# Designing an antibody Fv against a poppy lipid-transfer protein

A glutamate near the end of a helix marked the binding site on the target, a non-specific lipid-transfer protein from Papaveroideae. Nothing was tested at the bench: all structures and outcomes here were computed.

Target sequence: MAAPPSCNTVLNDLSPCLSYLSDKDPINLSTSCCHGIKELDKVVLEKKDRVTVCECIKSVLPEIGTIDNSRVQILLTKCGTKHKFLPRISSNMNCTK

Starting Fv: VH: QVQLVQSGAEVKKPGASVKVSCKASGYTFTRFSTHWVRQAPGQGLEYMGWIDPDNGNTNYAQKFQGRVTMTRDTSISTVYMEVRRLRSDDTAVYYCATPGLTLSVWGQGTLVTVSS VL: DIVMTQSPSSLSASVGDRVTITCRASQNIREYLHWYQHEPGKAPKLLIYAASSLKGGVTSRFSGSGSGTDFTLTISTLQPEDFATYYCLQNYNNIFTFGGGTKVDIK

Backbone model:
């Protein structure tokens, strides 16, 4: 029975993207970021997987500070993935929606 | 307020085993792996391995294969790390840690002393 | 296994100095390189993640650079609280390896 990805895996794949998502000035979207996004796209298949990704991001939010949600929403398109598996990110977000 | 609280210091003889506990709070225990790192006196940080508390799967660094066992009890949000056939060079402070971005939250450390 | 070679193993510096520390990986680890500060009697503290990203709450005197195999941690203006041992950690493909550490001592 397939389990959702661990937060270790999710955050390892997403970590190259976090500076892009949190920087007030635009920086180049790295190839490592898009590689990680494509790897996550392969394993985020069901709602429970999206919930896991959401919870993992929520856990690191205090460490990275402010997130630019406009960049979150377009990141998946910029990296050429087919689904939106990244949520709108805030300190009080409910990952079960 | 993610917190990892470890069991107290231990003194053991060579050939014995030690089991260190790490109790987690402030996060969903089964969603995050627990990692173990040690530091022997005068030495650097040494990575030991991780456990996935959701399914119990483990990955041990090659140096520790065959001597280390990690387990968990999800009912009390606790991970255990056991080192068997202790040698004097296993004397170290043992830390549990959980990833935020990477190993971000650490326990207070557990001194294990192996002496005859 | 990926070997991390950290240099120097120790250095002496004065308050106000610029300090640089390097890690070299035995194979390409992309940007999966993180920097920690470790003071005796305390747990390690994450400073820099993903090669160059400053952890929230960490002073901007710390910066990281590099990708692939060669990585650098820089302390721009050394302060009294910065005398500690620094470690790189790689976690490429979910395999974790620390560098040997760099002890920064007061000159």
């Amino acid at each position: 029975m397939a389990a959702p990805p661990s937060c270790n895996t999710v955050l390892n794949d997403l970590s190259p993207c976090l500076s892009y998502l949190s920087d007030k000035d635009p920086i180049n979207l790295s190839t490592s970021c898009c590689h990680g996004i494509k790897e996550l796209d392969k394993v985020v298949l069901e709602k429970k997987d999206r919930v896991t990704v959401c919870e993992c991001i929520k856990s690191v939010l205090p460490e990275i500070g402010t997130i630019d949600n406009s960049r979150v929403q377009i990141l998946l398109t910029k990296c050429g993935t087919k689904h939106k598996f990244l949520p709108r990110i805030s300190s009080n977000m409910n990952c079960t929606k | 307020q993610v917190q990892l609280v470890q069991s107290g210091a231990e003194v053991k003889k060579p050939g014995a085993s030690v089991k260190v506990s790490c109790k987690a709070s402030g996060y969903t225990f089964t969603r995050f792996s627990t990692h173990w790192v040690r530091q022997a006196p005068g030495q650097g940080l040494e990575y030991m391995g991780w456990i996935d508390p959701d399914n119990g799967n483990t990955n041990y660094a090659q140096k520790f294969q065959g001597r280390v066992t990690m387990t968990r009890d999800t009912s009390i949000s606790t991970v255990y790390m056991e080192v068997r056939r202790l040698r004097s060079d296993d004397t170290a402070v043992y830390y549990c840690a959980t990833p935020g971005l990477t190993l971000s939250v650490w326990g207070q450390g557990t001194l294990v002393t192996v002496s005859s | 296994d990926i070997v991390m070679t950290q240099s120097p193993s120790s250095l002496s510096a004065s308050v106000g100095d610029r300090v640089t520390i390097t890690c070299r990986a035995s194979q390409n680890i992309r940007e999966y390189l993180h920097w920690y500060q470790h003071e005796p009697g305390k747990a390690p503290k994450l400073l820099i993640y993903a090669a160059s990203s400053l952890k929230g709450g960490v002073t901007s005197r710390f910066s990281g650079s590099g990708s692939g195999t060669d990585f650098t941690l820089t302390i721009s203006t050394l302060q009294p609280e910065d005398f500690a041992t620094y470690y790189c950690l790689q976690n490429y493909n979910n395999i974790f390896t620390f560098g040997g550490g760099t002890k920064v001592d007061i000159k």

With each chain numbered sequentially, that glutamate was target E63. It initially met heavy-chain L101 and S104 and light-chain K55 and G56. Elsewhere, heavy-chain R31 and F32 rested on target C7, and light-chain Y32 lay against target N12 and P16. Each mutant was made from the best design so far, and only improvements were carried forward.

1. With heavy-chain R31->K and light-chain R30->G and F96->R, binding was expected to fall far below that of the starting design. Heavy-chain R31 had shared a backbone hydrogen bond with target C7. The mutant could not be placed reliably, so its contacts offered no explanation.

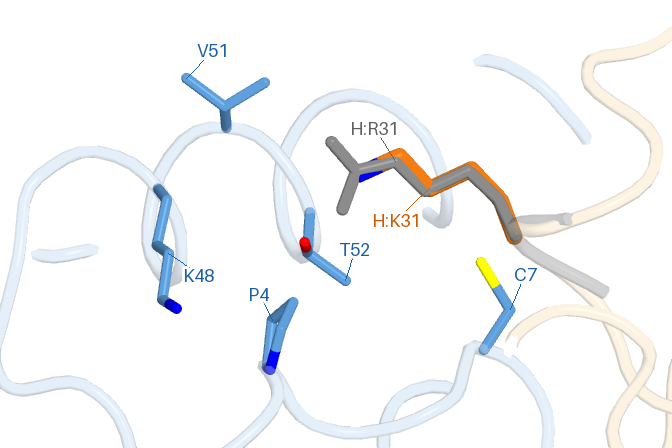
Heavy-chain R31->K, overlaid on the earlier pose near target C7 and T52, with the old side chain gray, the new one orange and target residues blue. Only one of the repeated predictions is pictured each time, with dashes for its possible hydrogen bonds; the text follows the consensus of the predictions, so the two can differ.

2. The mutant with heavy-chain R31->D and light-chain E31->D and Y32->K was predicted to engage the target far less strongly than the starting design. It removed the ring that had covered target N12 and P16, but without a dependable structure the cause stayed open.

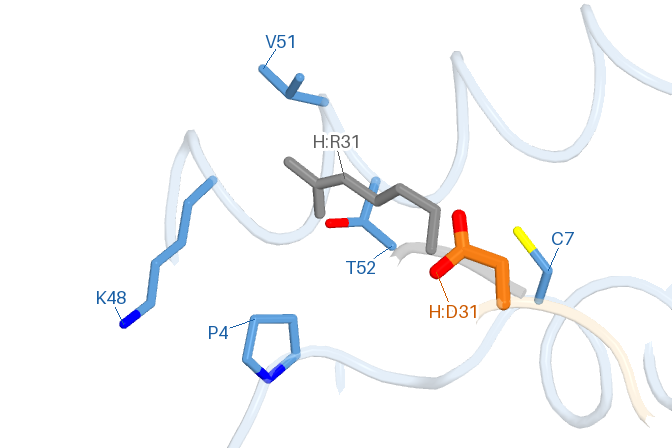
Heavy-chain R31->D near target C7, K48 and T52.

3. Heavy-chain S33->N with light-chain E31->S and G56->E amounted to a predicted upgrade, and all three were kept. Heavy-chain N33 settled against target N8, and light-chain S31 hydrogen-bonded to target S32. Light-chain E56 retained glycine's backbone bond while adding a salt bridge to target K24 and packing along E63 to G65. Any of these could have helped.

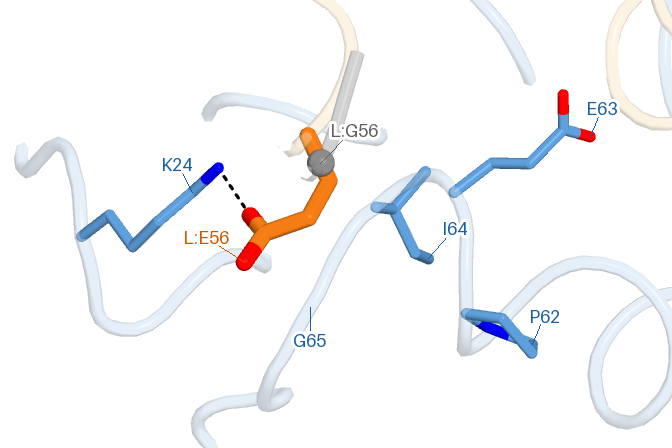
Light-chain G56->E beside target K24 and P62 to G65.

4. Heavy-chain P99->E and G100->R with light-chain S31->A gave a far stronger predicted binder, which became the best design so far. Proline and glycine had only grazed the target. Now heavy-chain E99 hydrogen-bonded to target N8, while heavy-chain R100 bonded to the target S59 backbone, lay across V60 and formed a salt bridge with E63. These gains probably outweighed several lost hydrogen bonds, including that to target S32.

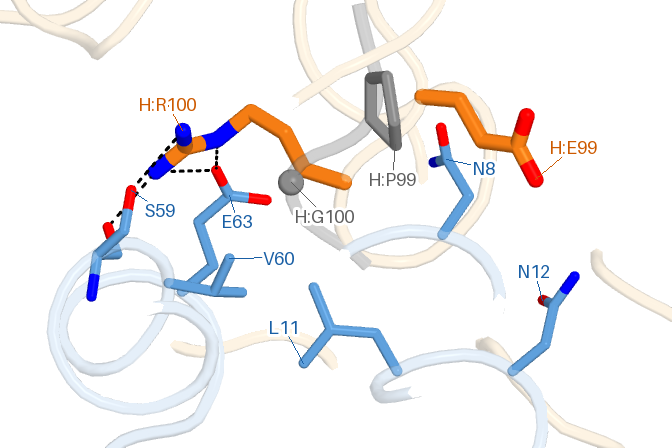
Heavy-chain G100->R and P99->E among target N8, S59, V60 and E63.

5. After heavy-chain S104->F and V105->A and light-chain A31->Q and A50->F, predicted affinity dropped sharply from the best design so far. No reliable pose emerged. Heavy-chain S104 had bonded to target E63 and light-chain A50 had touched target S15, so phenylalanine may have crowded either spot.

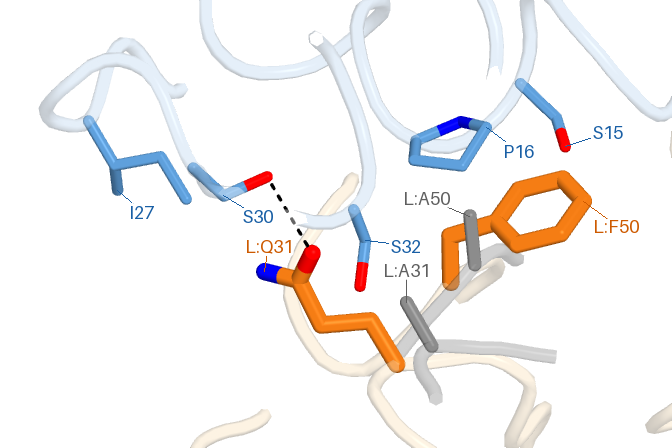
Light-chain A31->Q and A50->F near target S15, P16 and S32.

6. Once heavy-chain R31->L and S104->T and light-chain R30->K were introduced, binding was expected to decrease greatly. Leucine maintained contact with target C7, and lysine added a hydrogen bond to target H35. Threonine touched target E63 without serine's hydrogen bond, a plausible cost of its extra methyl group.

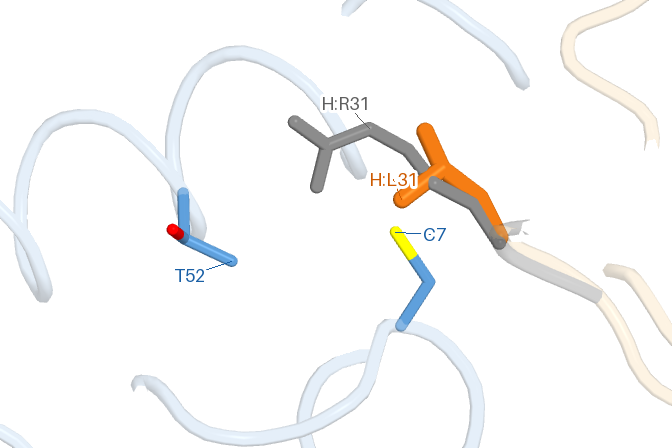
Heavy-chain R31->L beside target C7 and T52.

7. The mutant carrying heavy-chain F32->W and light-chain Y49->R and E56->D was modelled as binding far less strongly than the best design so far. The original rings had rested on target C7, S59, V60 and L18. Disturbing that largely nonpolar fit may have hurt, although the mutant's placement was too uncertain to tell.

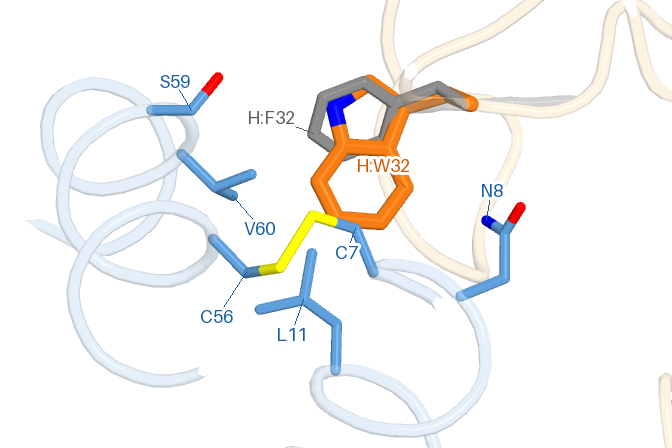
Heavy-chain F32->W, overlaid on the earlier pose near target C7, S59 and V60.

8. Heavy-chain N33->S, E99->Y and R100->Q made a large predicted downgrade. Serine and tyrosine found hydrogen bonds to target N8 and N12, respectively. Neutral glutamine still touched target V60 but lacked arginine's links to S59 and E63, which the new bonds apparently could not replace.

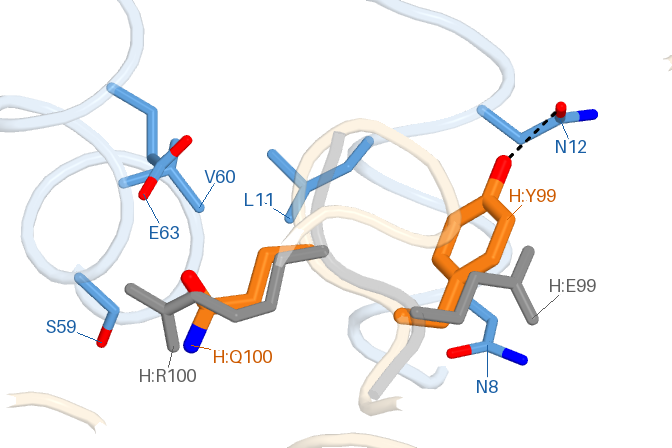
Heavy-chain R100->Q and E99->Y among target N8, N12, V60 and E63.

9. Heavy-chain S104->D with light-chain A31->M, Y49->R and S52->I yielded a far weaker computed binder. Aspartate put negative charge beside target E63, where serine had made a hydrogen bond, and arginine traded tyrosine's packing on target L18 for a bond to the E63 backbone. Both probably cost more than methionine and isoleucine gained through new packing.

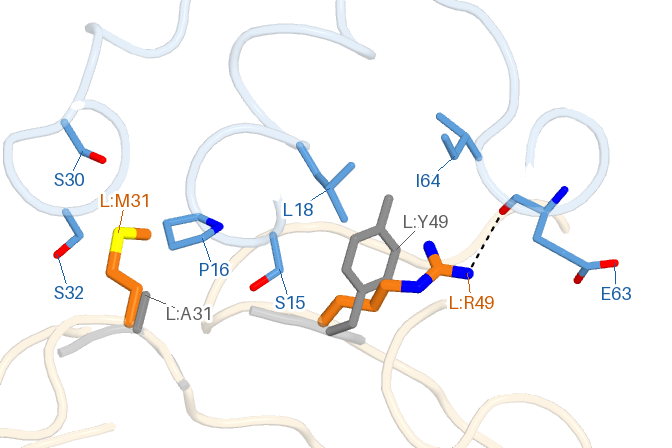
Light-chain Y49->R and A31->M near target L18, S32 and E63.

10. Following heavy-chain R31->K and R100->D and light-chain A31->L and K55->Y, predicted affinity fell steeply. Replacing the arginine paired with target E63 by an acid could have turned attraction into repulsion, but no trustworthy structure was available to confirm it.

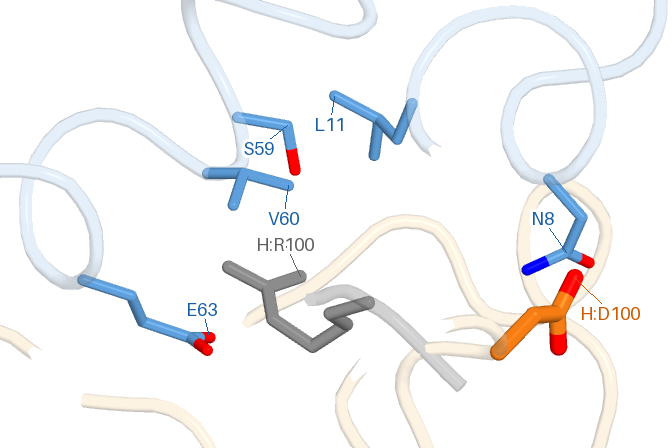
Heavy-chain R100->D, overlaid on the earlier pose near target S59, V60 and E63.

11. With heavy-chain R100->L and V105->Y and light-chain A50->S, binding was expected to lie far below the best design so far. Leucine hardly reached the target, and heavy-chain S104 lost its bond to target E63. That glutamate instead paired with the new tyrosine and light-chain K55, suggesting that the placement of its partners mattered as well as their charge.

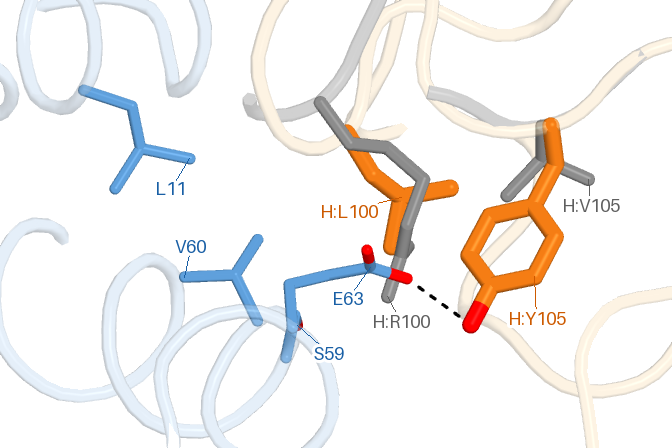
Heavy-chain R100->L and V105->Y near target L11, V60 and E63.

12. The mutant with heavy-chain D54->E and light-chain Y32->R, S53->G and K55->Y was predicted to bind more strongly and became the best design so far. Light-chain R32 gave up tyrosine's bond to the target N12 backbone but formed a salt bridge with target D13. Light-chain Y55 hydrogen-bonded to target E63, which lysine had only brushed. These seemed the likeliest contributors, since heavy-chain E54 made no lasting contact and light-chain G53 lost a bond to target S19.

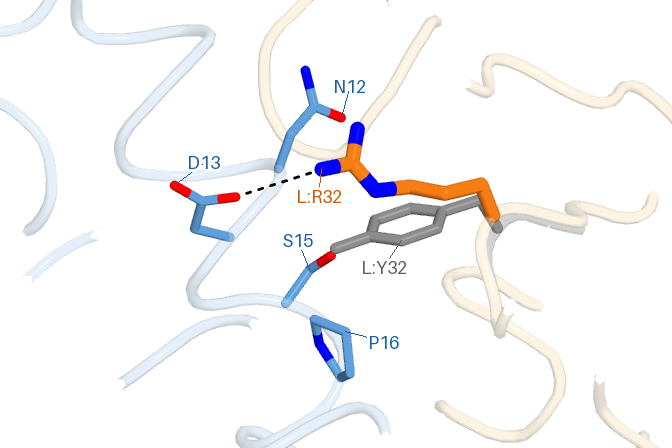
Light-chain Y32->R beside target N12, D13 and P16.

13. Light-chain Y49->G, G53->E and E56->K counted as a predicted downgrade. Glutamate gained hydrogen bonds to target S19, and lysine reached the target P62 backbone. Glycine, however, left nothing where the tyrosine had covered target S15 and L18, probably the greater effect.

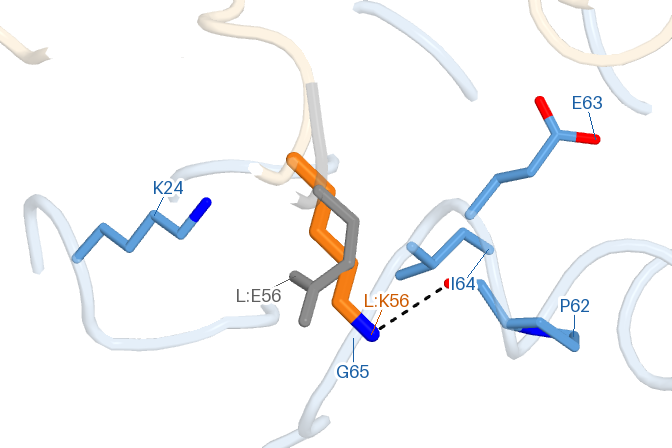
Light-chain E56->K near target K24, P62 and E63.

14. Heavy-chain F32->T, E99->T and V105->Y produced a far weaker predicted binder in a shifted pose. Phenylalanine's packing on target C7, S59 and V60 vanished, and heavy-chain T99 bonded to target E63 in place of N8 and N12. Losing both footholds may have let the Fv slide.

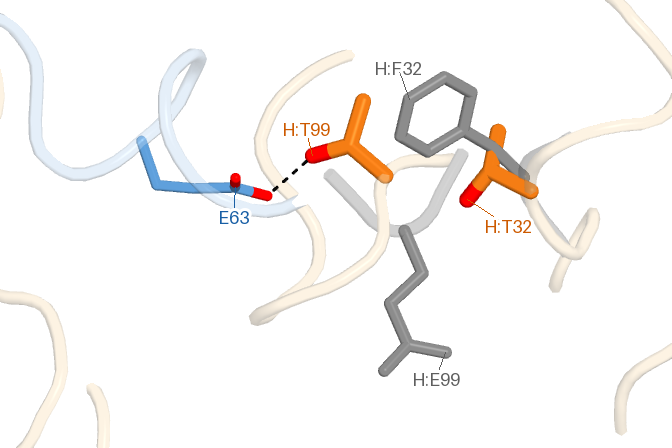
Heavy-chain F32->T and E99->T near target E63, with the old binder overlaid on the new pose.

15. After heavy-chain R100->K and light-chain R30->S, R32->I and E56->L, computed affinity decreased greatly. The salt bridges to target E63 and D13 both disappeared, although lysine kept the bond to the target S59 backbone. Leucine's broader packing around target K24 and I64 apparently could not compensate.

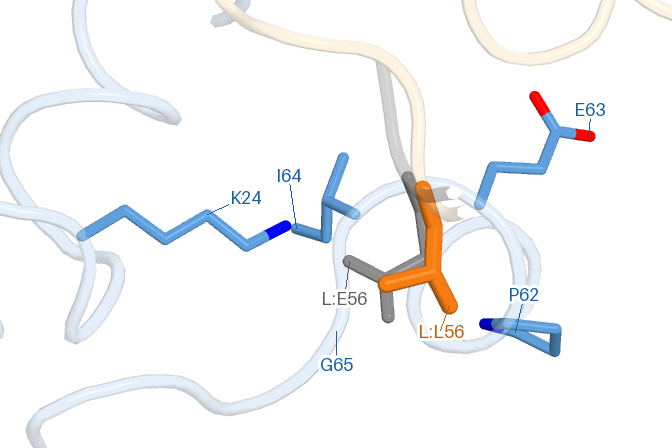
Light-chain E56->L beside target K24, E63 and I64.

16. With heavy-chain F32->P and R100->A and light-chain Y55->F, binding was expected to decrease from the best design so far. Proline lost touch with the target, and target E63 lost both the arginine's salt bridge and the tyrosine's hydrogen bond. The pose shifted, and the backbone of heavy-chain residues 100 to 102 bonded to that glutamate, perhaps cushioning the loss.

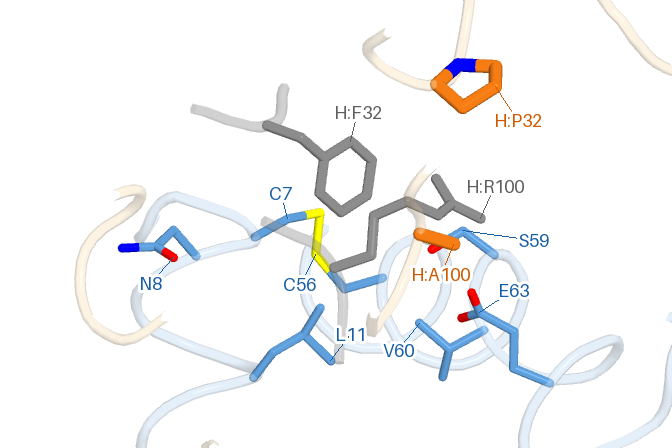
Heavy-chain R100->A and F32->P among target C7, S59, V60 and E63.

17. The mutant with heavy-chain E99->H and light-chain A31->D and E56->G was predicted to hold the target far less strongly. Histidine stayed against target N8 without glutamate's hydrogen bonds to N8 and N12, while glycine exchanged packing for a backbone bond to target E63. Either loss could have contributed.

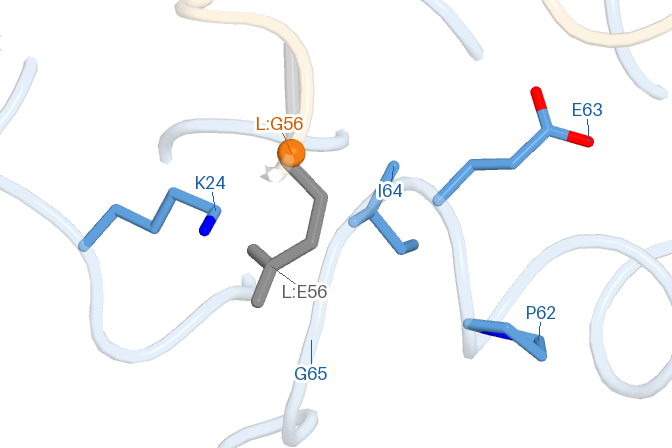
Light-chain E56->G near target E63 and G65.

18. Heavy-chain E99->F, R100->K and S104->T gave a far weaker modelled binder than the best design so far. This time lysine preserved the salt bridge with target E63. Suspicion therefore fell more on phenylalanine, which abandoned target N8 and N12, and on threonine, which again missed serine's bond to target E63.

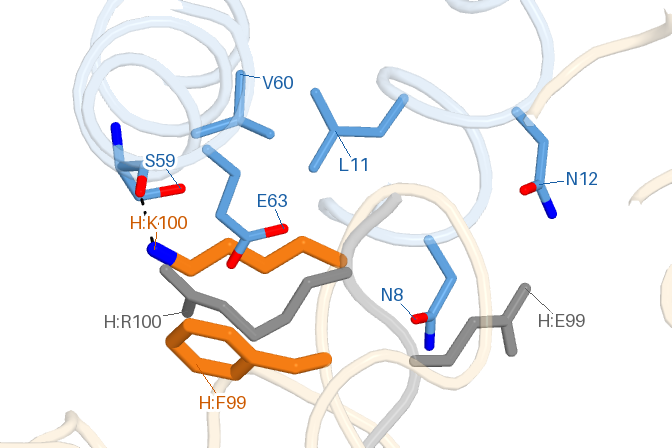
Heavy-chain R100->K and E99->F among target N8, N12, S59 and E63.

Mutant 12 was the best overall, with far stronger predicted binding than the start. It carried heavy-chain S33->N, D54->E, P99->E and G100->R, and light-chain E31->A, Y32->R, S53->G, K55->Y and G56->E.

Final Fv: VH: QVQLVQSGAEVKKPGASVKVSCKASGYTFTRFNTHWVRQAPGQGLEYMGWIDPENGNTNYAQKFQGRVTMTRDTSISTVYMEVRRLRSDDTAVYYCATERLTLSVWGQGTLVTVSS VL: DIVMTQSPSSLSASVGDRVTITCRASQNIRARLHWYQHEPGKAPKLLIYAASGLYEGVTSRFSGSGSGTDFTLTISTLQPEDFATYYCLQNYNNIFTFGGGTKVDIK

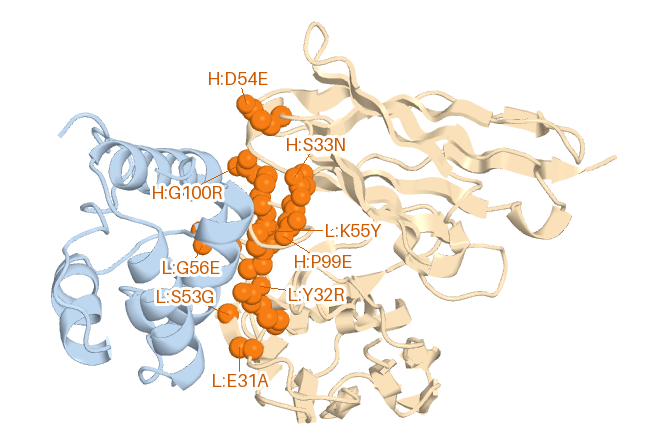
The whole final complex, with the target pale blue, the binder pale orange and side chains that differ from the start as orange spheres.

Because changes always came in groups, preferences at single positions remained inferences. Above all, the predictions favored surrounding target E63 with hydrogen-bond donors: a long, positive arginine at heavy-chain 100, a small serine at heavy-chain 104 and a tyrosine at light-chain 55. They also favored glutamate at heavy-chain 99 for the amides of target N8 and N12, and arginine at light-chain 32 for target D13. Nonpolar support came from heavy-chain F32 over target C7 and V60, and from heavy-chain L101 and light-chain Y49 around target L18.

The predictions went against mutants that put an acid at heavy-chain 100 or 104, enlarged heavy-chain S104, or replaced heavy-chain F32, E99 or R100 or light-chain Y49. New contacts elsewhere never made up for those changes.